Researcher: The target is Protein ARV from winged insects (Pterygota), possibly a single domain of it. Our minibinder covers a largely hydrophobic helical surface and a neighbouring strand edge.

Target: MDQGERPYKCVNCGDLVPYLFKRYSPSVLKLKNCEACQKVADKYIEYDKVIIMIDMVLLNKQAYRHILFNSSFEDLHHGGCLCMR

Starting binder: QQQHQQEKEKKLEFILQILKDRPKLIEKAMDILDDYIENGRFGVAVYRDGNDVWIHKGEPFISKEIAEEILERLRNPPNVDAEELVKEIKAELQ

Folding the sequences together gives this model.
């Protein structure tokens, strides 16, 4: 029997995960642990965004996975195709 | 489908620009971390319990010790082939 959609990626091992965190109150989150490797699936949820940029500059693959698979560029115009707006 | 492909292409373009500007960005990152360390612009508490991480209210957090560790890595960047990293990333996008 198939699992539900797994749109996110563990930044450590690359396994697909169904969610990155669960919200327990307006001010409290629990980060999801990856079932395959037992580490926090996406540690960048807890970090200031500047740290993500720095880790990309340091060529850290985990930061690249975060940007590509787990984040949205909400403020970015999708400049490849204006018709999608 | 088409929207997801376009977003992936935009993100890849962003990544390639970072790699192109990397020497300048390393210097800028060191300035930013020095400012973080000097001024203490750290978020609110993160509670860790074994492997579990809980975020309580407010901004994401980085400790002074973590900031100093990252600064040292910026001074001594890892020996990683940027072209090989891009190749691996492109393969994962398939």
């Amino acid at each position: 029997m198939d699992q539900g959609e797994r749109p996110y990626k563990c930044v450590n091992c690359g396994d697909l995960v169904p969610y990155l965190f669960k919200r327990y109150s307006p001010s409290v989150l629990k980060l999801k642990n990856c079932e395959a490797c037992q580490k926090v699936a996406d540690k960048y949820i807890e970090y200031d965004k500047v740290i993500i940029m720095i880790d990309m500059v340091l060529l850290n693959k985990q930061a690249y996975r975060h940007i590509l698979f787990n984040s949205s560029f909400e403020d970015l115009h999708h400049g490849g195709c204006l018709c999608m707006r | 489908q088409q929207q997801h492909q376009q977003e992936k292409e935009k993100k890849l373009e962003f990544i390639l620009q970072i790699l192109k500007d990397r020497p300048k960005l390393i210097e800028k990152a060191m300035d930013i971390l020095d400012d973080y360390i000097e001024n203490g612009r750290f978020g609110v508490a993160v509670y860790r319990d074994g492997n579990d991480v809980w975020i309580h209210k407010g901004e994401p957090f980085i400790s002074k010790e973590i900031a100093e560790e990252i600064l040292e890595r910026l001074r001594n960047p890892p020996n990683v082939d940027a072209e090989e990293l891009v190749k691996e990333i492109k393969a994962e996008l398939q």

Modeller: Every structure and outcome here comes from computation, not from an assay. The binder's three helices lie against that surface, while its second strand pairs with target Leu29 and Leu31.

Researcher: Binder Arg22, in the first helix, touches target Val57 and Leu59 and hydrogen-bonds to Val57's backbone. Ile89, in the third, touches target Tyr64 and Leu68. Does Arg22 to Leu with Ile89 to Tyr hurt binding?

Modeller: Yes, it hurts predicted binding. Leu22 keeps the packing but cannot make the hydrogen bond, Tyr89 touches only Tyr64, and binder Ala82 and Leu85 lose contacts. Either replacement could be responsible.

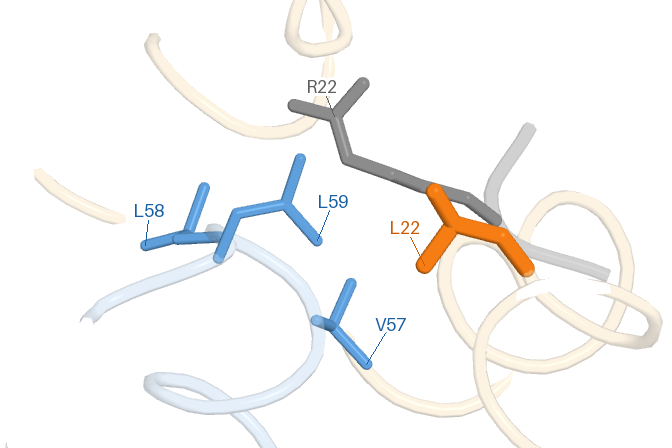
Arg22 to Leu, with the old side chain gray, the new one orange, and target Val57, Leu58 and Leu59 blue. The close-ups each come from a single predicted structure, whose polar contacts are dashed; the text counts only contacts that most of the models share.

Researcher: Binder Phe14 rests on target Met56, Leu19 grazes target Leu59 and Tyr64, and loop residue Val80 meets Leu59. With Phe14 to Leu, Leu19 to Ser and Val80 to Leu, would binding suffer?

Modeller: Yes, predicted binding would suffer. This mutant cannot be placed reliably on the target, so there are no contacts to explain why.

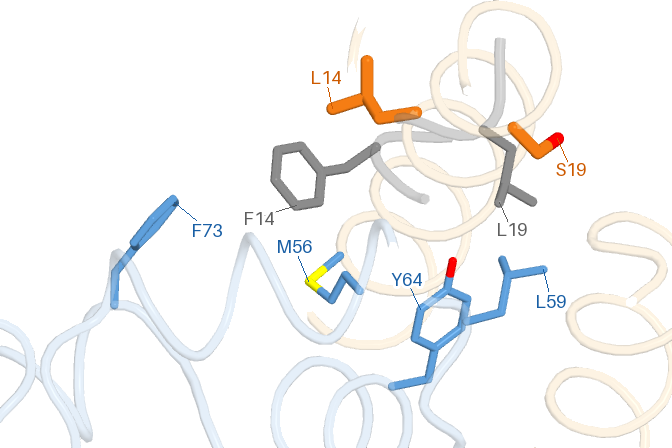
Phe14 to Leu and Leu19 to Ser, with target Met56, Leu59 and Tyr64.

Researcher: Binder Glu7, in the first helix, brushes target Ser71, Ser72 and Phe73. What does Glu7 to Asp do to affinity?

Modeller: Nothing meaningful; computed affinity holds steady. The shorter acid makes no lasting contact, and probably had little to lose.

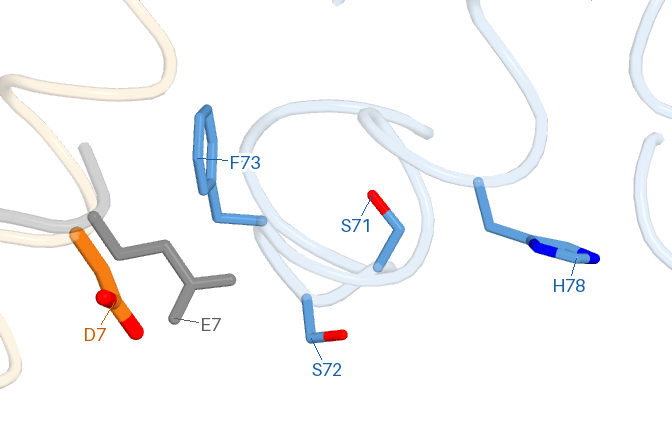
Glu7 to Asp, with target Ser71, Ser72 and Phe73.

Researcher: Binder Leu19 skims target Leu59 and Tyr64, and Ile26 touches target Val57. Does Leu19 to Ile with Ile26 to Val hurt?

Modeller: No, predicted binding is essentially unchanged. Ile19 settles against Tyr64 and Val26 still reaches Val57, so similar hydrophobic side chains seem to serve.

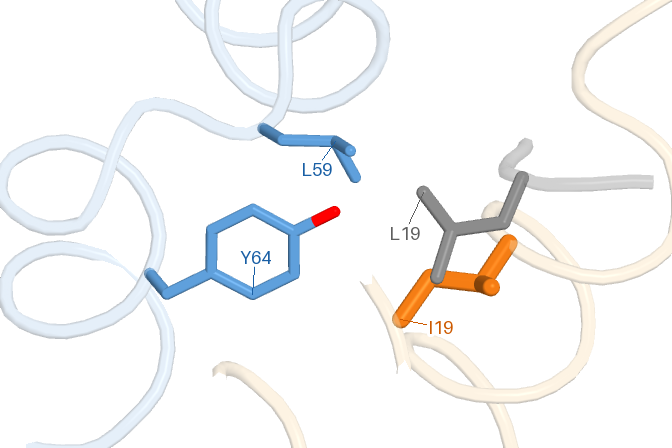
Leu19 to Ile, with target Leu59 and Tyr64.

Researcher: Binder Pro78, in a loop, leans on target Leu58. Would binding suffer with Pro78 to Lys?

Modeller: No, it is expected to hold steady. Lys78 finds no stable partner, suggesting that the proline's contact is dispensable.

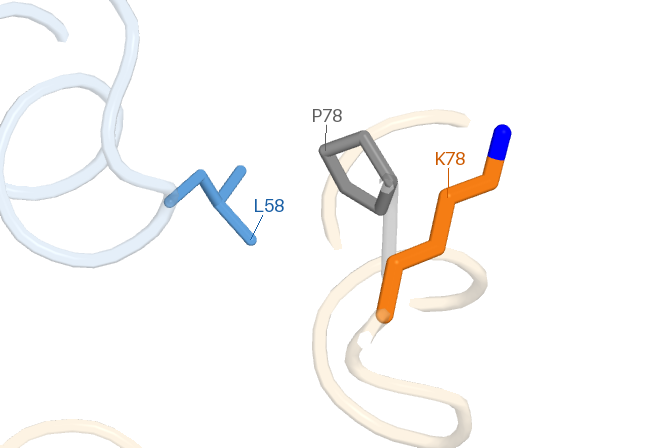
Pro78 to Lys, with target Leu58.

Researcher: Binder Lys11 hydrogen-bonds to the backbone of target Ile67, Leu68 and Ser71, and lies against Ile67, Leu68 and Phe73. Binder Ile55 and Lys57 pair through their backbones with target Leu29 and Ser27, and Ile55 touches target Leu31, Ile45 and Glu46. What do Lys11 to Arg, Ile55 to Val and Lys57 to Ala do to affinity?

Modeller: They lower predicted affinity. The hydrogen bonds survive, but Arg11 trades packing against Ile67 and Phe73 for target Leu76, and Val55 loses Ile45. The bulkier arginine may fit less well, though this mutant doesn't isolate it.

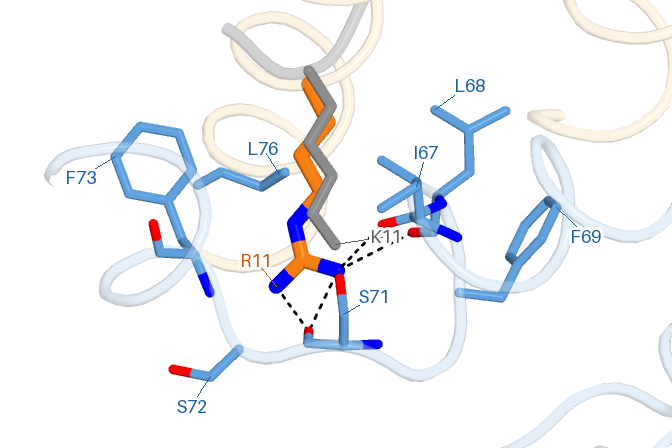
Lys11 to Arg, with target Ile67, Leu68, Ser71, Phe73 and Leu76.

Researcher: Does Lys57 to Phe, where the binder pairs with target Ser27, hurt binding?

Modeller: No, modelled binding is essentially unchanged. The pose shifts, Phe57 leaves Ser27 for target Val50, and several contacts with target Ile54 disappear. The new hydrophobic contact may offset the losses.

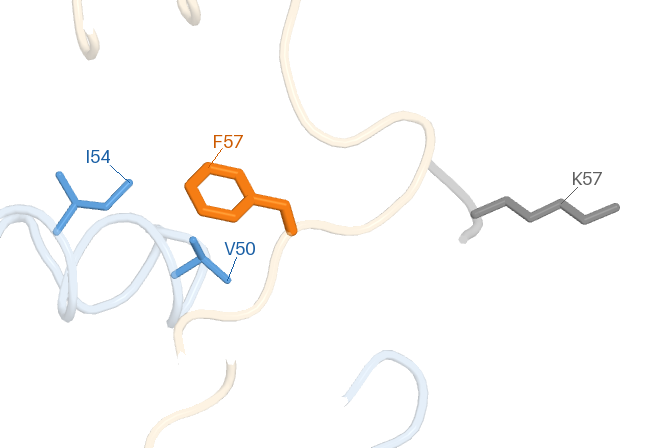
Lys57 to Phe, with target Val50 and Ile54 and the old binder overlaid on the new pose.

Researcher: Would binding suffer with Phe14 to Gln, given that binder ring's contact with target Met56?

Modeller: No, it is predicted to hold steady. Gln14 only brushes target Phe73 and binder Lys11 loses some hydrogen bonding, but gains elsewhere, including binder Lys8 against target Leu68, may compensate.

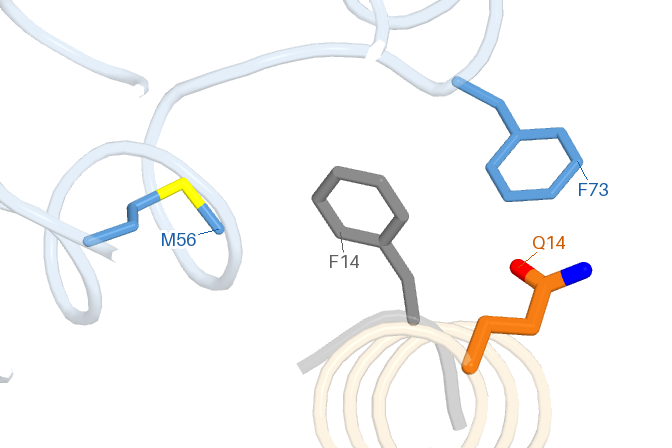
Phe14 to Gln, with target Met56 and Phe73.

Researcher: Binder Tyr36 hydrogen-bonds to target Asp48 and touches target Val50, while Glu7 skims target Ser71 through Phe73 and Ile26 meets target Val57. What do Glu7 to Asp, Ile26 to Leu and Tyr36 to Ala do?

Modeller: Nothing meaningful to predicted affinity. Asp7 grazes Phe73, Leu26 keeps Val57, and Ala36 loses the tyrosine's contacts, which therefore look nonessential.

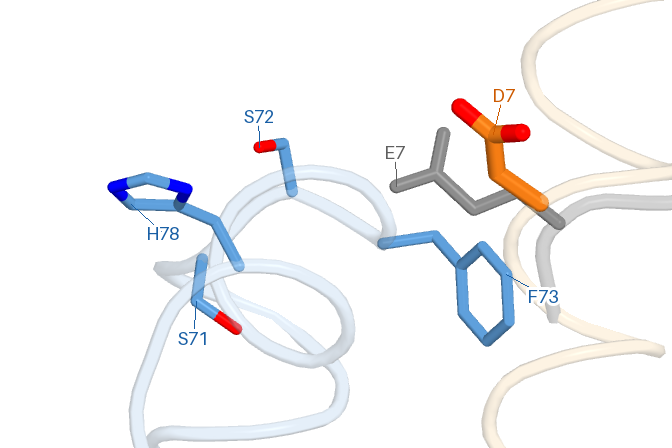
Glu7 to Asp, with target Ser71, Ser72 and Phe73.

Researcher: Binder Asn51 lightly touches target Asn33, Gln38 and Val40, and second-helix Leu74 sits against target Ile54 and Leu58. Do Asn51 to Ser and Leu74 to Pro hurt, together with Tyr36 to Leu beside target Asp48 and Val50?

Modeller: No, computed binding is essentially unchanged. Leu36 keeps Val50, Ser51 hydrogen-bonds to Asn33, and Pro74 hardly reaches Leu58. Proline usually strains a helix, so gains and losses may cancel.

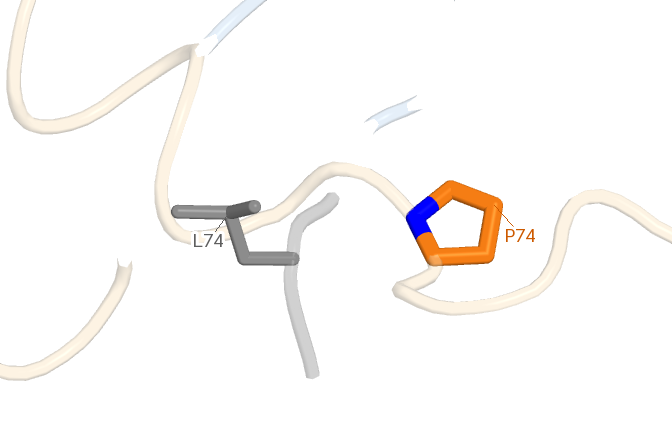
Leu74 to Pro, with the old binder overlaid on the new pose.

Researcher: Binder Leu85, in the third helix, contacts target Leu59, Lys61 and Tyr64. Would binding suffer with Leu85 to Phe?

Modeller: No, predicted binding would actually improve, and this mutant becomes the running best. Phe85 keeps Leu59 and Tyr64, and its broad ring plausibly fills that hydrophobic patch better. Elsewhere, binder Lys28 gains a hydrogen bond to target Arg85's backbone.

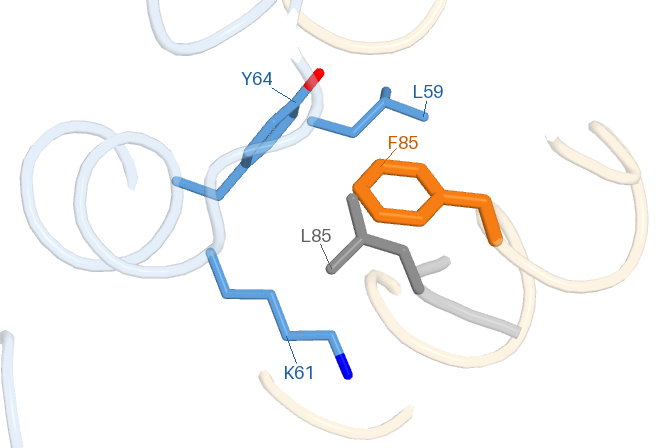
Leu85 to Phe, with target Leu59, Lys61 and Tyr64.

Researcher: In the running best, Phe14 touches target Met53, Met56 and Leu76, and binder Ile18 touches Met56. What do Phe14 to Tyr and Ile18 to Tyr do?

Modeller: Predicted affinity holds steady. Tyr14 retains only Leu76, while Tyr18 keeps Met56 and adds target Met84. The packing seems merely redistributed.

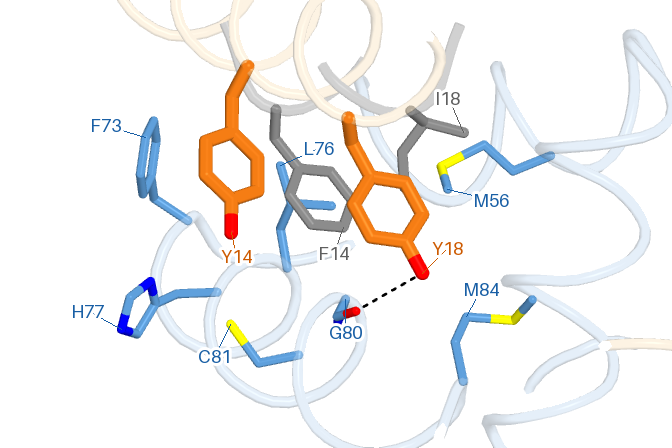
Phe14 to Tyr and Ile18 to Tyr, with target Met56, Leu76 and Met84.

Researcher: Binder Leu25 contacts target Val57, Leu82 and Cys83, while second-helix Ile70 just reaches target Ile54 and Leu58. Does Leu25 to Ile with Ile70 to Arg hurt?

Modeller: No, it helps predicted binding, and both replacements join the running best. Ile25 keeps Val57. Arg70 lies along Ile54 and forms a salt bridge with target Asp55, despite the like charge of target Lys43 nearby. That bridge is a plausible reason, but neither replacement appears alone.

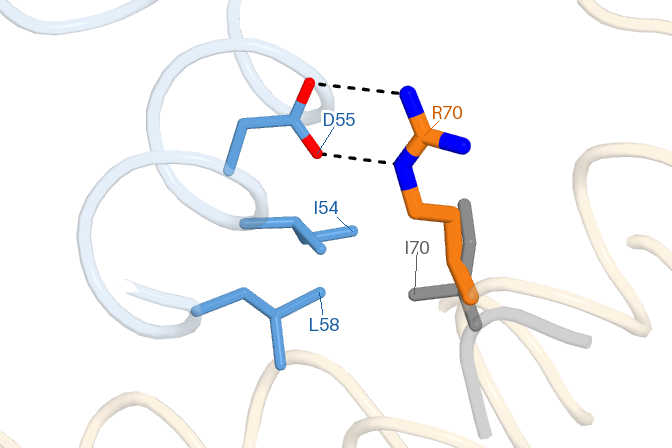
Ile70 to Arg, with target Ile54, Asp55 and Leu58.

Researcher: Binder Ile55 still pairs with target Leu29 and touches target Leu31, Ile45 and Glu46. Would binding suffer with Ile55 to Val alone?

Modeller: No, it is expected to hold steady. Val55 loses Ile45 but keeps the rest, probably because valine suits a strand just as well.

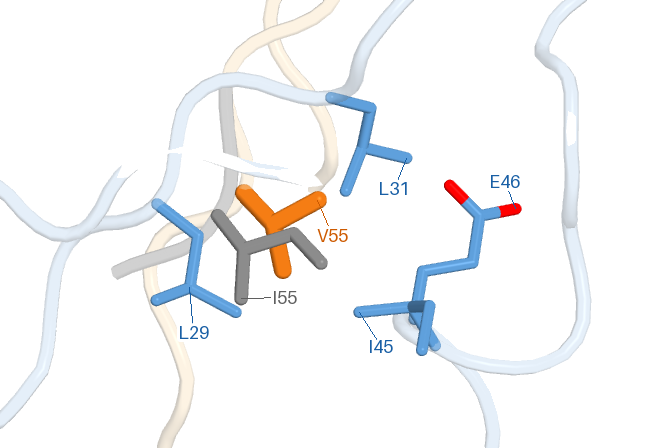
Ile55 to Val, with target Leu29, Leu31, Ile45 and Glu46.

Researcher: Next along the binder, Trp54 covers target Tyr24, Val28 and Lys30. What does Trp54 to Glu do to affinity?

Modeller: Nothing meaningful in the prediction. Glu54 holds no contact, and binder Arg48 loses its salt bridge with target Glu46. The contacts don't explain this tolerance.

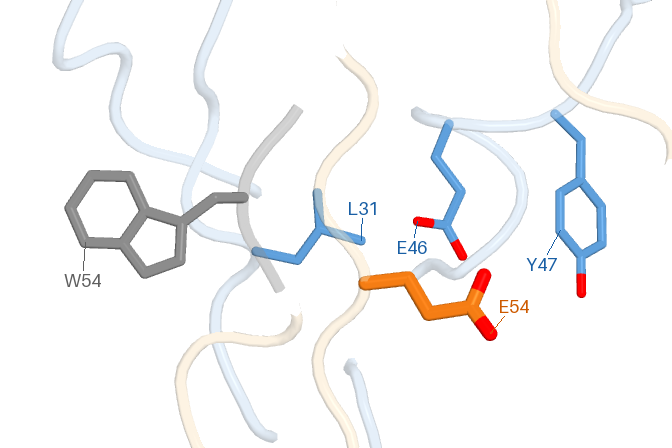
Trp54 to Glu, with target Leu31, Glu46 and Tyr47 and the old binder overlaid on the new pose.

Researcher: Binder Ile55 pairs with target Leu29, His56 grazes target Ser27 and Val28, and Lys57 pairs with Ser27 near the target's positive Arg23. Do Ile55 to Val, His56 to Ile and Lys57 to Ala hurt?

Modeller: No, predicted binding is essentially unchanged. Ile56 grazes Ser27, the like-charge pairing disappears, and the backbone bonds persist, suggesting that they matter more than these side chains.

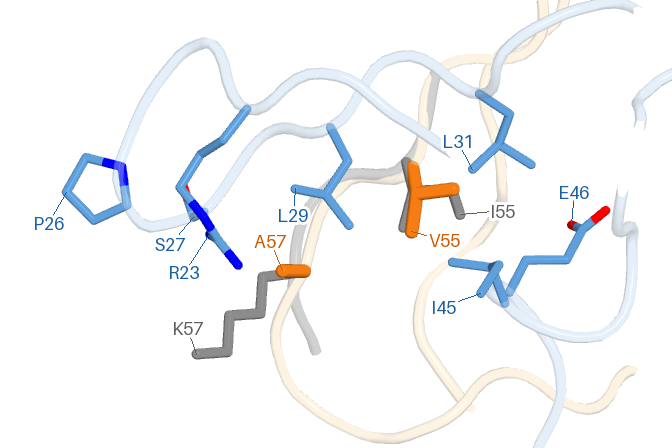
Ile55 to Val and Lys57 to Ala, with target Arg23, Ser27, Leu29 and Leu31.

Researcher: Binder Lys8, in the first helix, has no regular target partner. Would binding suffer with Lys8 to Ile, plus Ile55 to Val and Lys57 to Ala at that same strand edge?

Modeller: No, predicted binding would improve, and all three enter the running best. Ile8 also lacks a partner. Val55 and Ala57 keep their backbone bonds, Ala57 adds target Leu29, and the first helix gains contacts with target Leu82 and Met84. The previous mutant shares the two edge replacements, so Ile8 may help indirectly, but the mutants also differ at position 56.

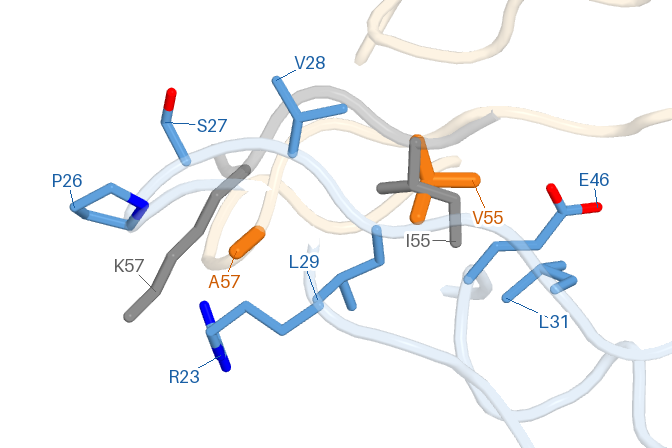
Ile55 to Val and Lys57 to Ala, with target Arg23, Ser27, Leu29 and Glu46.

Researcher: Binder Lys11 bonds to the backbone of target Ile67, Leu68 and Ser71. In the binder's loops, Phe61 makes backbone bonds with target Glu46 and Asp48 and touches Tyr47 between them, while Pro78 meets target Leu58 and Leu59. What do Lys11 to Arg, Phe61 to Asp and Pro78 to Lys do?

Modeller: They lower computed affinity. Arg11 loses the bond to Leu68, Asp61 only brushes Asp48, and Lys78 scarcely reaches Leu59. The target's acids may repel Asp61, and Arg11 appears in an earlier setback, but the cause isn't isolated.

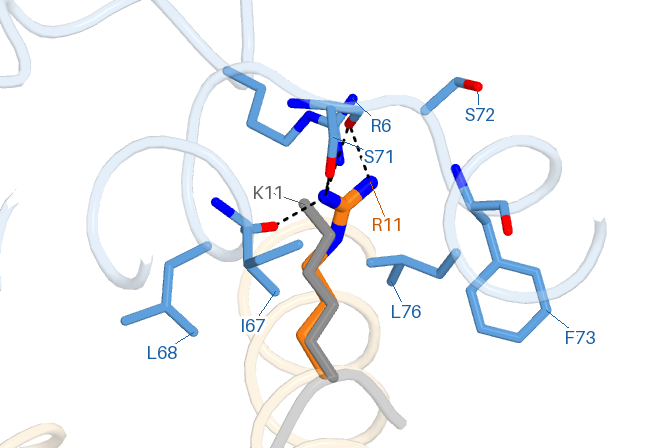
Lys11 to Arg, with target Ile67, Leu68, Ser71 and Leu76.

Researcher: Which design is best overall?

Modeller: The one carrying Lys8 to Ile, Leu25 to Ile, Ile55 to Val, Lys57 to Ala, Ile70 to Arg and Leu85 to Phe. It is predicted to bind far better than the start, with a confidently modelled interface.

Final binder: QQQHQQEIEKKLEFILQILKDRPKIIEKAMDILDDYIENGRFGVAVYRDGNDVWVHAGEPFISKEIAEERLERLRNPPNVDAEEFVKEIKAELQ

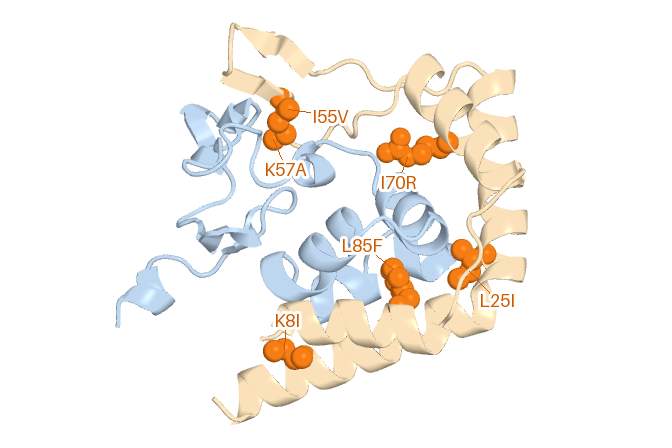
The final complex, with the target pale blue, the binder pale orange and the changed side chains as orange spheres.

Researcher: What does this target want from a binder?

Modeller: The predictions favor hydrophobic cover over target Ile54, Val57, Leu59, Tyr64 and Leu68. The clearest gain is an aromatic ring at binder position 85, alongside aliphatic residues at 15, 25, 26, 89 and 93. Around that core, they favor binder Lys11 and Arg22 donating hydrogen bonds to the target backbone, and Arg70, which arrives with Ile25, facing target Asp55. Binder positions 53, 55, 57 and 61 supply backbone pairing, with valine at 55 and alanine at 57 sufficient.

They disfavor the combinations containing Lys11 to Arg, one of which also puts Asp61 beside target acids. The same goes for Arg22 to Leu with Ile89 to Tyr, and for Phe14 to Leu with Leu19 to Ser and Val80 to Leu. Those warnings apply to the groups, since no single replacement is shown to be responsible.